# Antibody Fv variants against a plasmid maintenance system killer protein

Target, a plasmid maintenance system killer protein from Actinomycetes (possibly one domain of it): MEAGMLLIYDNEGLRRLAVDAAFRPIEWEPDLVRSYRQKLQSLFAARDREDLRQVASLDLRAENGRDGTRCSIRLVNGSRLLLTFDDSKTDQVTVVAIVGSSMREAAS

Starting Fv: VH: EVQLVQSGAEVKKPGSSVKVSCKASGYTFIYYFMHWVRQAPGQGLEWIGEIEPVSGKTNYNQKFKDRATLTVDKSTSTAYMELSSLRSEDTAVYYCARGGGGRGVVRGIGIWGQGTLVTVSS VL: DIQMTQSPSSVSASVGDRVTITCKASQGISEQLAWYQQKPGKSPKLLIYAYGYRASGVPSRFSDSGSGTDFTLTISSLQPEDFATYFCQQSYSTPFTFGGGTKVEIK

Predicted structure:
């Protein structure tokens, strides 16, 4: 009933983490899993990208990657969640990958 | 400081085995795949396989599947690569390298050990 | 297995030059390609990992582009420390495979 963003997942592990609370892959740090799930709730609750820009804690950024349509949001410990937006479908976001974790870097 | 420190160079005869160690420090060992890669003198890089330390689950390049064994000792944060039935073409520098932390976490192979020269000769 | 074809095998260049190195996968790899730098006697160093992210401490003169099967590493203004051999590597499907390398030499 309440409108929110449709989340599309490019990776089955990311999708399963989102939809199956019992899925706890040990190779992911527990606080990263928690951060990922919390930030997904913020994405789901937003109507569009402009709503997300208003949430300072997300730190939505445009990315310099190979695809100029990419953005990212903050996760814990220097990790970021890579997202892609489609201007023709403003209520939809693609969850692409988690980047930067534990390598002491973020691209850019 | 994240480090991978490998055991020293080895000289082996054909038909024997070698076991190279890789001691990890500075990070939580079980959260990252460990990869093994070799480089013959003057040649490119060849992936041998990977191991998930938490479970011991392995995935091998088919070329090495019958001869390579990857193991870990979680209590000492050490990975091991054993290669059996050595031949002269197995002469190479063998690297351990820390990879990505799991599905959907994309990092590349960013931290490498110093390499272990294994020389196989009569 | 996914074959990675890298070209050229070597290039001679001067400090300040723009250098491009190409890498072609035998099938689509969904932007899961990495670039490494290696100097003689040293371990490979990660420059760029999947989706075009530079590793920590890697200068902005290193970038890549491409999608699907065709990728290009660019060094926008070659520096003295950039003379090395460069490898691409796909991380899409095991066994992970490397390109044959490109040696960047002083002209």
């Amino acid at each position: 009933m309440e409108a929110g963003m449709l989340l599309i997942y490019d990776n089955e592990g990311l999708r399963r983490l989102a939809v199956d609370a019992a899925f706890r892959p040990i190779e992911w740090e527990p606080d990263l899993v928690r951060s990922y799930r919390q930030k997904l709730q913020s994405l789901f609750a937003a109507r569009d990208r402009e709503d997300l820009r208003q949430v300072a804690s997300l730190d939505l950024r445009a990315e310099n990657g190979r695809d100029g349509t990419r953005c990212s949001i903050r996760l814990v410990n220097g990790s970021r969640l890579l997202l892609t937006f489609d201007d023709s479908k403003t209520d939809q976001v693609t969850v692409v990958a988690i980047v930067g974790s534990s390598m002491r870097e973020a691209a850019s | 400081e994240v480090q991978l420190v490998q055991s020293g160079a080895e000289v082996k005869k054909p038909g024997s085995s070698v076991k190279v160690s890789c001691k990890a420090s500075g990070y939580t060992f079980i959260y990252y795949f460990m990869h093994w890669v070799r480089q013959a003198p003057g040649q490119g890089l060849e992936w041998i396989g990977e191991i998930e330390p938490v479970s011991g689950k392995t995935n091998y390049n088919q070329k090495f599947k019958d001869r390579a064994t990857l193991t870990v000792d979680k209590s000492t944060s050490t990975a091991y690569m054993e290669l059996s039935s050595l031949r002269s073409e197995d002469t190479a520098v063998y690297y351990c390298a820390r990879g990505g932390g799991g599905r959907g976490v994309v990092r590349g192979i960013g931290i490498w050990g110093q390499g272990t020269l294994v020389t196989v000769s009569s | 297995d996914i074959q990675m074809t890298q070209s050229p095998s070597s290039v001679s260049a001067s400090v300040g030059d723009r250098v491009t190195i190409t890498c072609k996968a035998s099938q689509g790899i969904s932007e899961q390609l990495a670039w490494y730098q290696q100097k003689p006697g040293k371990s490979p160093k990660l420059l760029i990992y999947a989706y075009g992210y530079r590793a920590s401490g890697v200068p902005s003169r290193f970038s890549d582009s491409g999608s699907g099967t065709d990728f290009t590493l660019t060094i926008s203004s070659l520096q003295p420390e950039d003379f090395a051999t460069y490898f691409c590597q796909q991380s899409y499907s095991t066994p992970f495979t490397f390109g044959g390398g490109t040696k960047v030499e002083i002209k």

The modelled site included the target's strand from Val96 to Gly100, with further strand residues Arg70, Ser79 and Leu82. It also took in an acidic stretch around Glu27, Trp28 and Glu29, the loop from Glu63 to Arg66, and helical residues such as Leu32, Ser102 and Met103.

Antibody residues carry H: or L: for the heavy or light chain, and unprefixed residues belong to the target. Numbering is sequential along each chain. All structures and binding effects here came from computation, and none was measured. Each step was compared with the parent, the best design up to that point.

Step 1. L:Tyr51→Glu + L:Ala55→Glu ranked lower than the starting design. The changes put negative charges into CDR-L2 in place of an aromatic ring and a methyl group. Neither design could be placed reliably on the target, so no contacts explained the result, and the start remained the parent.

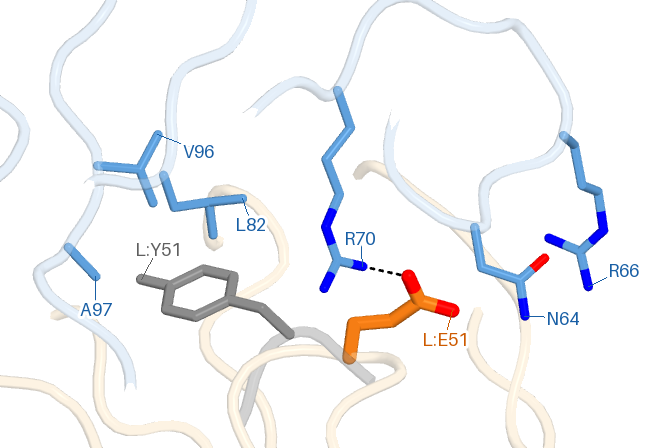
L:Tyr51→Glu, with the old side chain in gray, the new one in orange, and target residues including Arg66, Arg70, Leu82 and Val96 in blue. Only one of the repeated predictions is pictured each time, with dashes for its possible hydrogen bonds; the description keeps to bonds found in a majority of the models.

Step 2. With L:Glu31→Thr, computed binding went down. This CDR-L1 side chain became shorter and lost its charge, but the binding geometry was uncertain both before and after, leaving the cause open. The glutamate was kept.

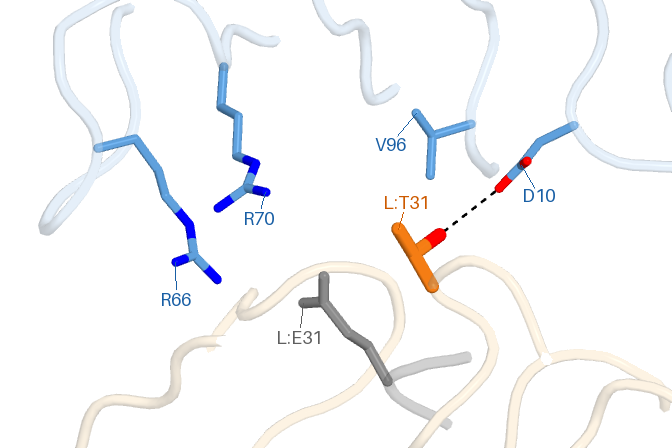
L:Glu31→Thr with target Asp10, Arg66, Arg70 and Val96.

Step 3. L:Tyr53→Phe was predicted to strengthen binding. The Fv now had a well-defined placement, with the CDR-L2 phenylalanine resting against Glu63, Leu82 and Val99. Only a hydroxyl had been removed, which suggested that a polar ring tip was costly to bury beside the leucine and valine. This variant became the parent.

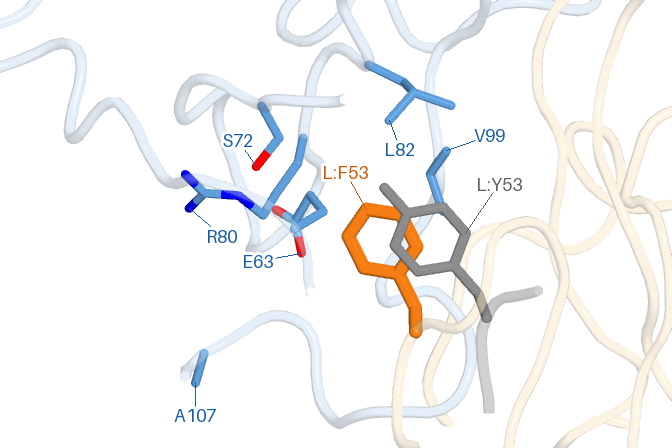
L:Tyr53→Phe with target residues including Glu63, Arg80, Leu82 and Val99.

Step 4. H:Gly104→Ala + L:Tyr51→His ranked far lower and was dropped. In the parent, H:Gly104 of CDR-H3 formed a main-chain hydrogen bond with Ile98, while L:Tyr51 lay against Arg70, Leu82 and Val96. The variant had no dependable placement. The added methyl may have crowded the backbone pairing, or the smaller, more polar histidine may have covered its patch poorly; the two effects could not be separated.

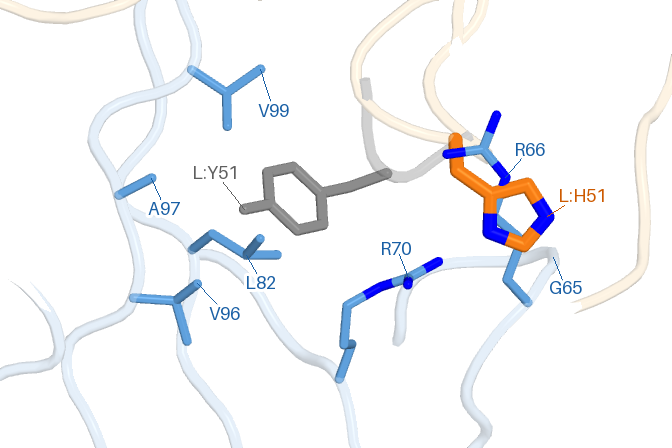
L:Tyr51→His, overlaid on the parent's pose, with target residues including Arg70, Leu82 and Val96.

Step 5. H:Tyr31→Thr made the Fv much less likely to bind, by the model. The CDR-H1 tyrosine had stretched across Glu27, Trp28, Glu29 and Pro30, and without it the complex was poorly defined. A short, branched threonine probably could not cover the surface that the flat ring had. The tyrosine stayed.

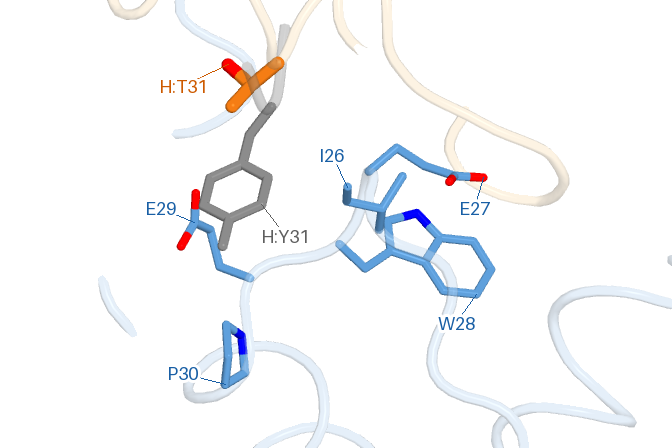
H:Tyr31→Thr beside the target stretch from Ile26 to Pro30.

Step 6. L:Gly52→Asp sent computed binding sharply down. The glycine had only grazed Asn64, and the aspartate variant found no clear position on the target. So light a contact did not account for the loss, though there may have been little room for a side chain, or CDR-L2 may have needed glycine's flexibility. The parent was unchanged.

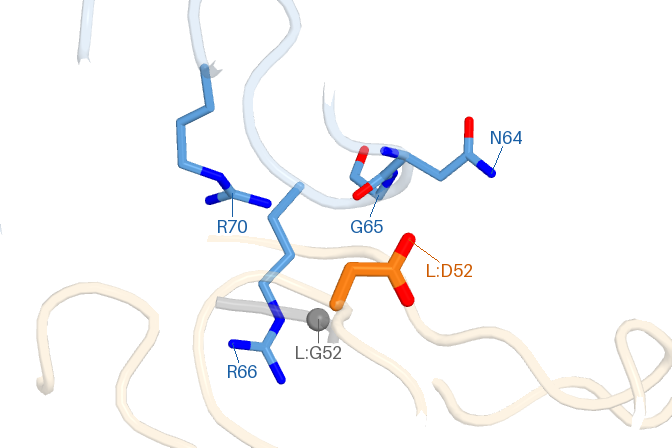
L:Gly52→Asp, overlaid on the parent's pose, with target Asn64, Gly65, Arg66 and Arg70.

Step 7. H:Gly104→Arg was predicted to destabilize the complex severely and was not kept. Where glycine had paired with the Ile98 backbone, no reliable arrangement remained. Alanine here had also been part of a large loss in step 4. Both results fitted a position with little tolerance for a side chain, although only arginine was tested alone.

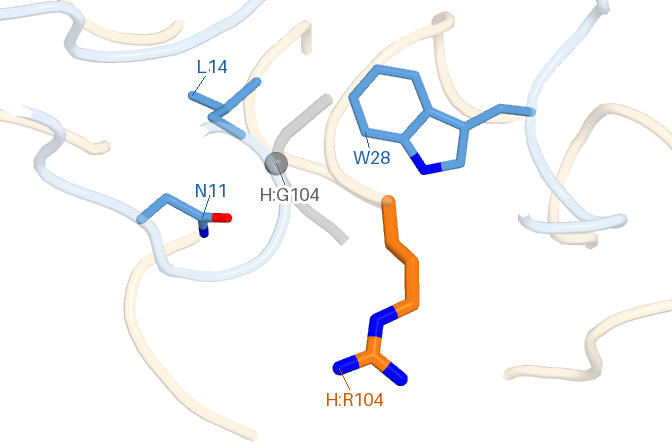
H:Gly104→Arg, overlaid on the parent's pose, with target Asn11, Leu14 and Trp28.

Step 8. H:Tyr32→Trp ranked lower than the parent. This CDR-H1 tyrosine had leaned on Glu29 and hydrogen-bonded to it, whereas the tryptophan variant's contacts were too uncertain to assign. The larger indole may have been hard to accommodate. The change was set aside.

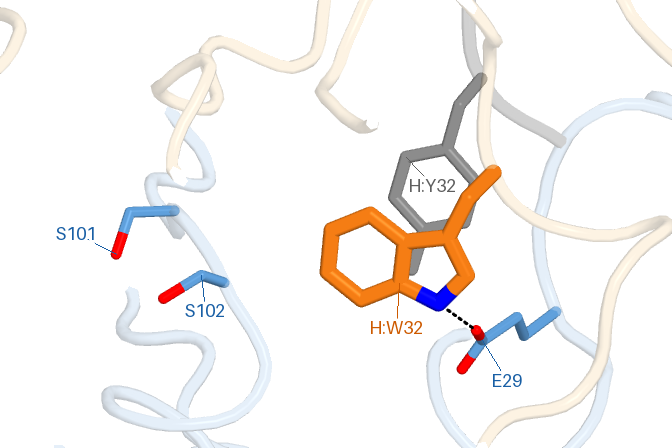
H:Tyr32→Trp with target Glu29, Ser101 and Ser102.

Step 9. With H:Tyr32→His + H:Gly100→Leu, computed binding went up. The histidine gave up the Glu29 interactions and had no lasting partner on the target. The CDR-H3 leucine brushed target Gly100 and Ser101, where glycine had made no stable contact. The Fv also shifted, so that H:Val105 left Trp28 and H:Val106 lost a backbone hydrogen bond to target Gly100. These contacts did not explain the gain, and neither change could be credited alone. Both were carried forward.

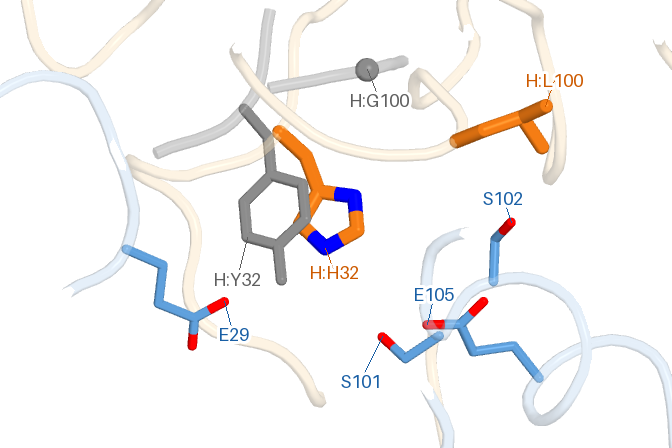
H:Tyr32→His + H:Gly100→Leu with target Glu29, Ser101, Ser102 and Glu105.

Step 10. H:Glu52→Leu was predicted to stabilize the complex. Both side chains at this CDR-H2 position touched Glu27, but leucine did so without bringing a negative charge to it, which probably relieved repulsion. Nearby, H:Ser55 came against Glu27 and hydrogen-bonded to it, and H:Leu100 gained contact with Ser102. The change passed into the parent.

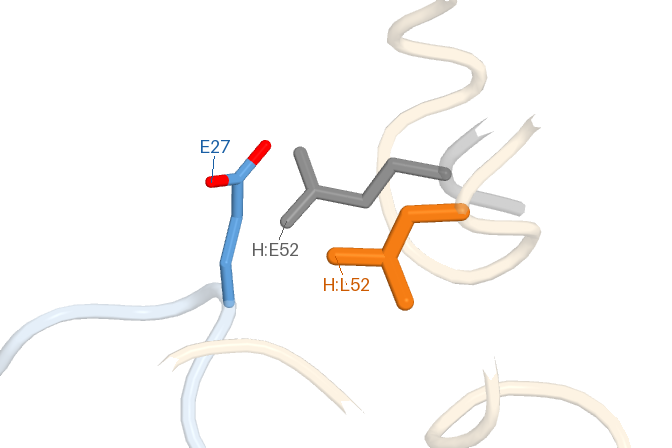
H:Glu52→Leu beside target Glu27.

Step 11. H:Val105→Trp ranked higher and gave the next parent. Valine at this CDR-H3 position had reached only Ile98, while tryptophan also met Leu32, Ser79, Val99 and target Gly100. The broad indole seemed to fill a largely nonpolar surface that valine left uncovered. The Fv moved as well, gaining main-chain hydrogen bonds from H:Gly104 to Ile98 and from L:Tyr51 to Arg66, plus contact between H:Val106 and Val99. In exchange, H:Leu100 left Ser102, and L:Tyr49 lost its contact with Val99 and its hydrogen bond to the backbone of target Gly100.

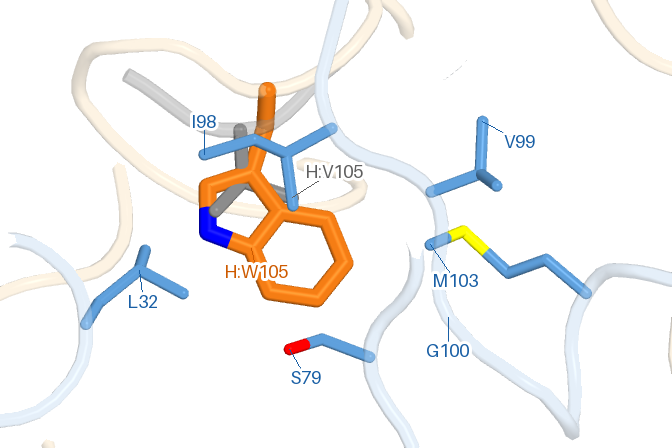
H:Val105→Trp with target Leu32, Ser79, Ile98, Val99, Gly100 and Met103.

Step 12. H:Val54→Glu was predicted to weaken binding greatly. The CDR-H2 valine had sat against Glu27, and the variant could not be positioned with any certainty. Repulsion between carboxylates was a likely cause, mirroring the benefit of removing an acid in step 10. The valine was retained.

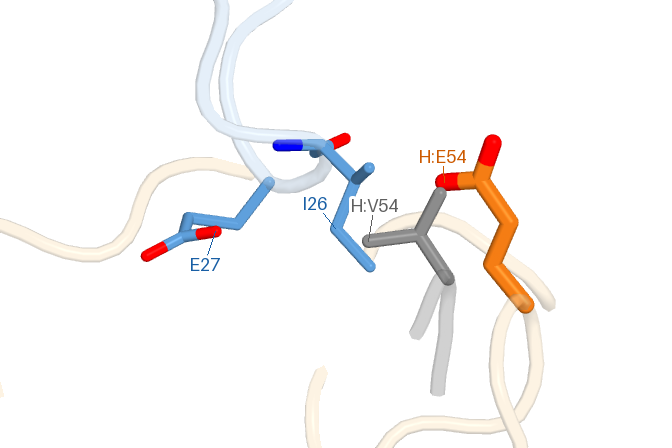
H:Val54→Glu with target Ile26 and Glu27.

Step 13. After H:Ser55→Asp, computed binding fell steeply. Aspartate still touched Glu27, but serine's hydrogen bond was replaced by a close approach of like charges. The backbone bond between L:Tyr51 and Arg66 also disappeared. Trading a hydrogen-bond donor for an acid beside Glu27 probably drove the loss, and the serine stayed.

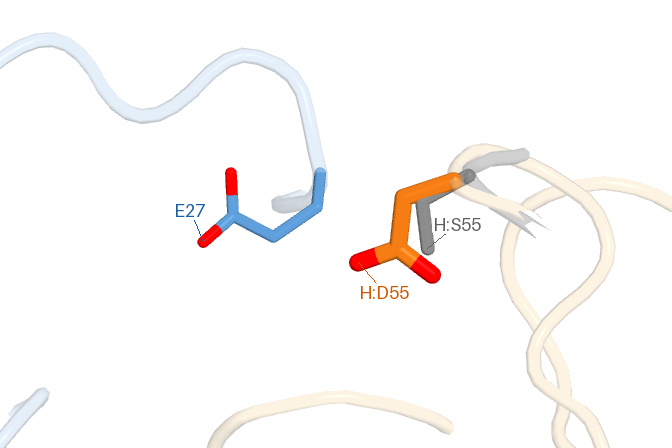
H:Ser55→Asp beside target Glu27.

Step 14. H:Val106→Ile ranked far below the parent and was discarded. Isoleucine preserved the main-chain bond to Ile98 and the contact with Val99, and also reached Ala97. Elsewhere L:Phe53 gained contact with Arg70, while L:Tyr51 lost its backbone bond to Arg66. The contacts did not readily explain so large a drop, though the extra carbon may have strained a snug fit.

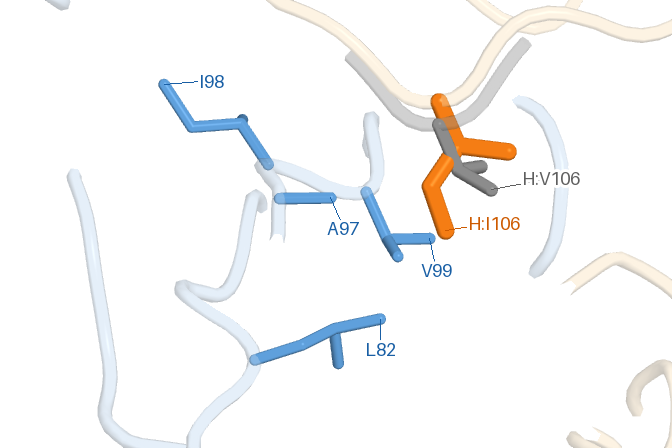
H:Val106→Ile with target Leu82, Ala97, Ile98 and Val99.

Step 15. By the model, H:Trp105→Gln left the Fv far less likely to bind. Glutamine held on to Leu32 and Ile98 but no longer reached Ser79, Val99 or target Gly100. The backbone bonds of H:Gly104 to Ile98 and L:Tyr51 to Arg66 were lost too, and new contacts of H:Ile111 with Met103 and L:Tyr49 with Val99 did not compensate. Like valine, glutamine appeared too small for this surface, and it was polar besides. The tryptophan was kept.

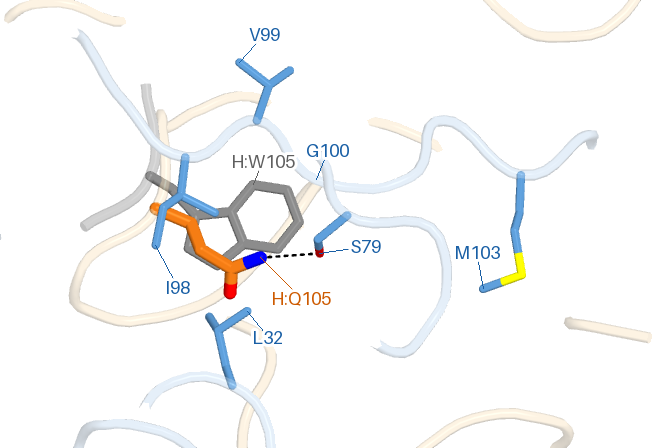
H:Trp105→Gln with target Leu32, Ser79, Ile98, Val99, Gly100 and Met103.

Step 16. H:Val106→Glu was predicted to destabilize the complex strongly. The backbone still paired with Ile98, but the contact with Val99 was gone. H:Gly104 lost its bond to Ile98, H:Trp105 left Ser79, and L:Glu31 lost a backbone hydrogen bond to Arg66, while H:Arg98 gained a hydrogen bond to Ser102. A charged side chain probably suited this nonpolar strand poorly, and the isoleucine result suggested that size mattered as well. The parent stood.

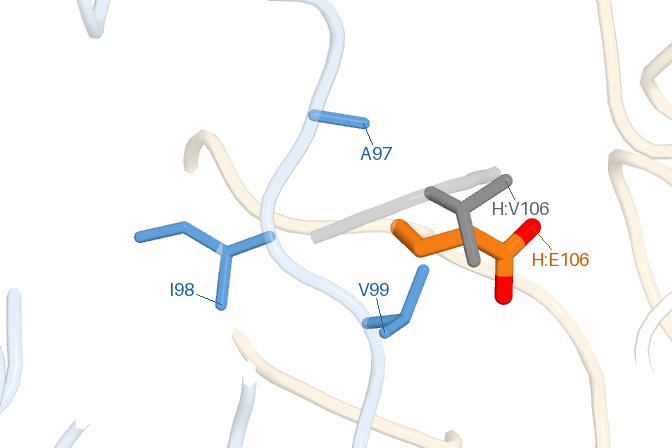
H:Val106→Glu with target Ala97, Ile98 and Val99.

The best design overall came from step 11 and ranked far higher than the start, with a confidently predicted interface. It carried H:Tyr32→His + H:Glu52→Leu + H:Gly100→Leu + H:Val105→Trp + L:Tyr53→Phe.

Final Fv: VH: EVQLVQSGAEVKKPGSSVKVSCKASGYTFIYHFMHWVRQAPGQGLEWIGEILPVSGKTNYNQKFKDRATLTVDKSTSTAYMELSSLRSEDTAVYYCARGLGGRGWVRGIGIWGQGTLVTVSS VL: DIQMTQSPSSVSASVGDRVTITCKASQGISEQLAWYQQKPGKSPKLLIYAYGFRASGVPSRFSDSGSGTDFTLTISSLQPEDFATYFCQQSYSTPFTFGGGTKVEIK

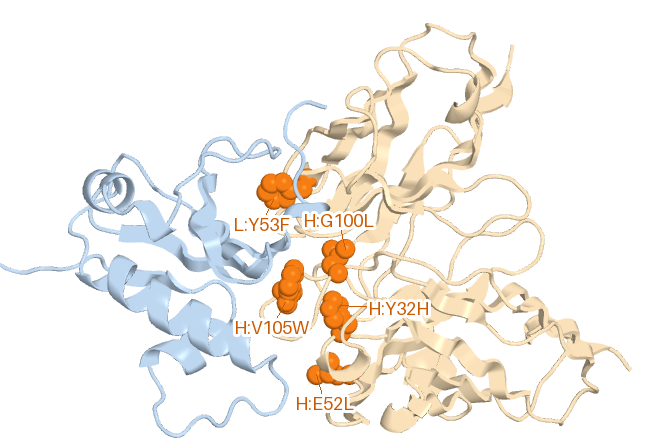
The whole final complex, with the target in pale blue, the Fv in pale orange, and side chains that differ from the start as orange spheres.

Against this target, the predictions favored a CDR-H3 that paired with the Ile98 backbone through H:Gly104 and H:Val106, with a large aromatic, H:Trp105, between them. They also favored rings over the nonpolar patch around Leu82, supplied by L:Tyr51 and the hydroxyl-free L:Phe53, and the ring of H:Tyr31 across Glu27 to Pro30. Around Glu27, the preferred CDR-H2 residues were neutral: nonpolar H:Leu52 and H:Val54, and the hydrogen-bond donor H:Ser55. The final model also had salt bridges from H:Arg103 to Glu27 and from L:Glu31 and L:Asp64 to Arg66, though of these only L:Glu31 was varied. The predictions argued against acids beside Glu27, side chains added at H:Gly104 or L:Gly52, smaller residues in place of H:Tyr31 or H:Trp105, and a larger or charged residue in place of H:Val106.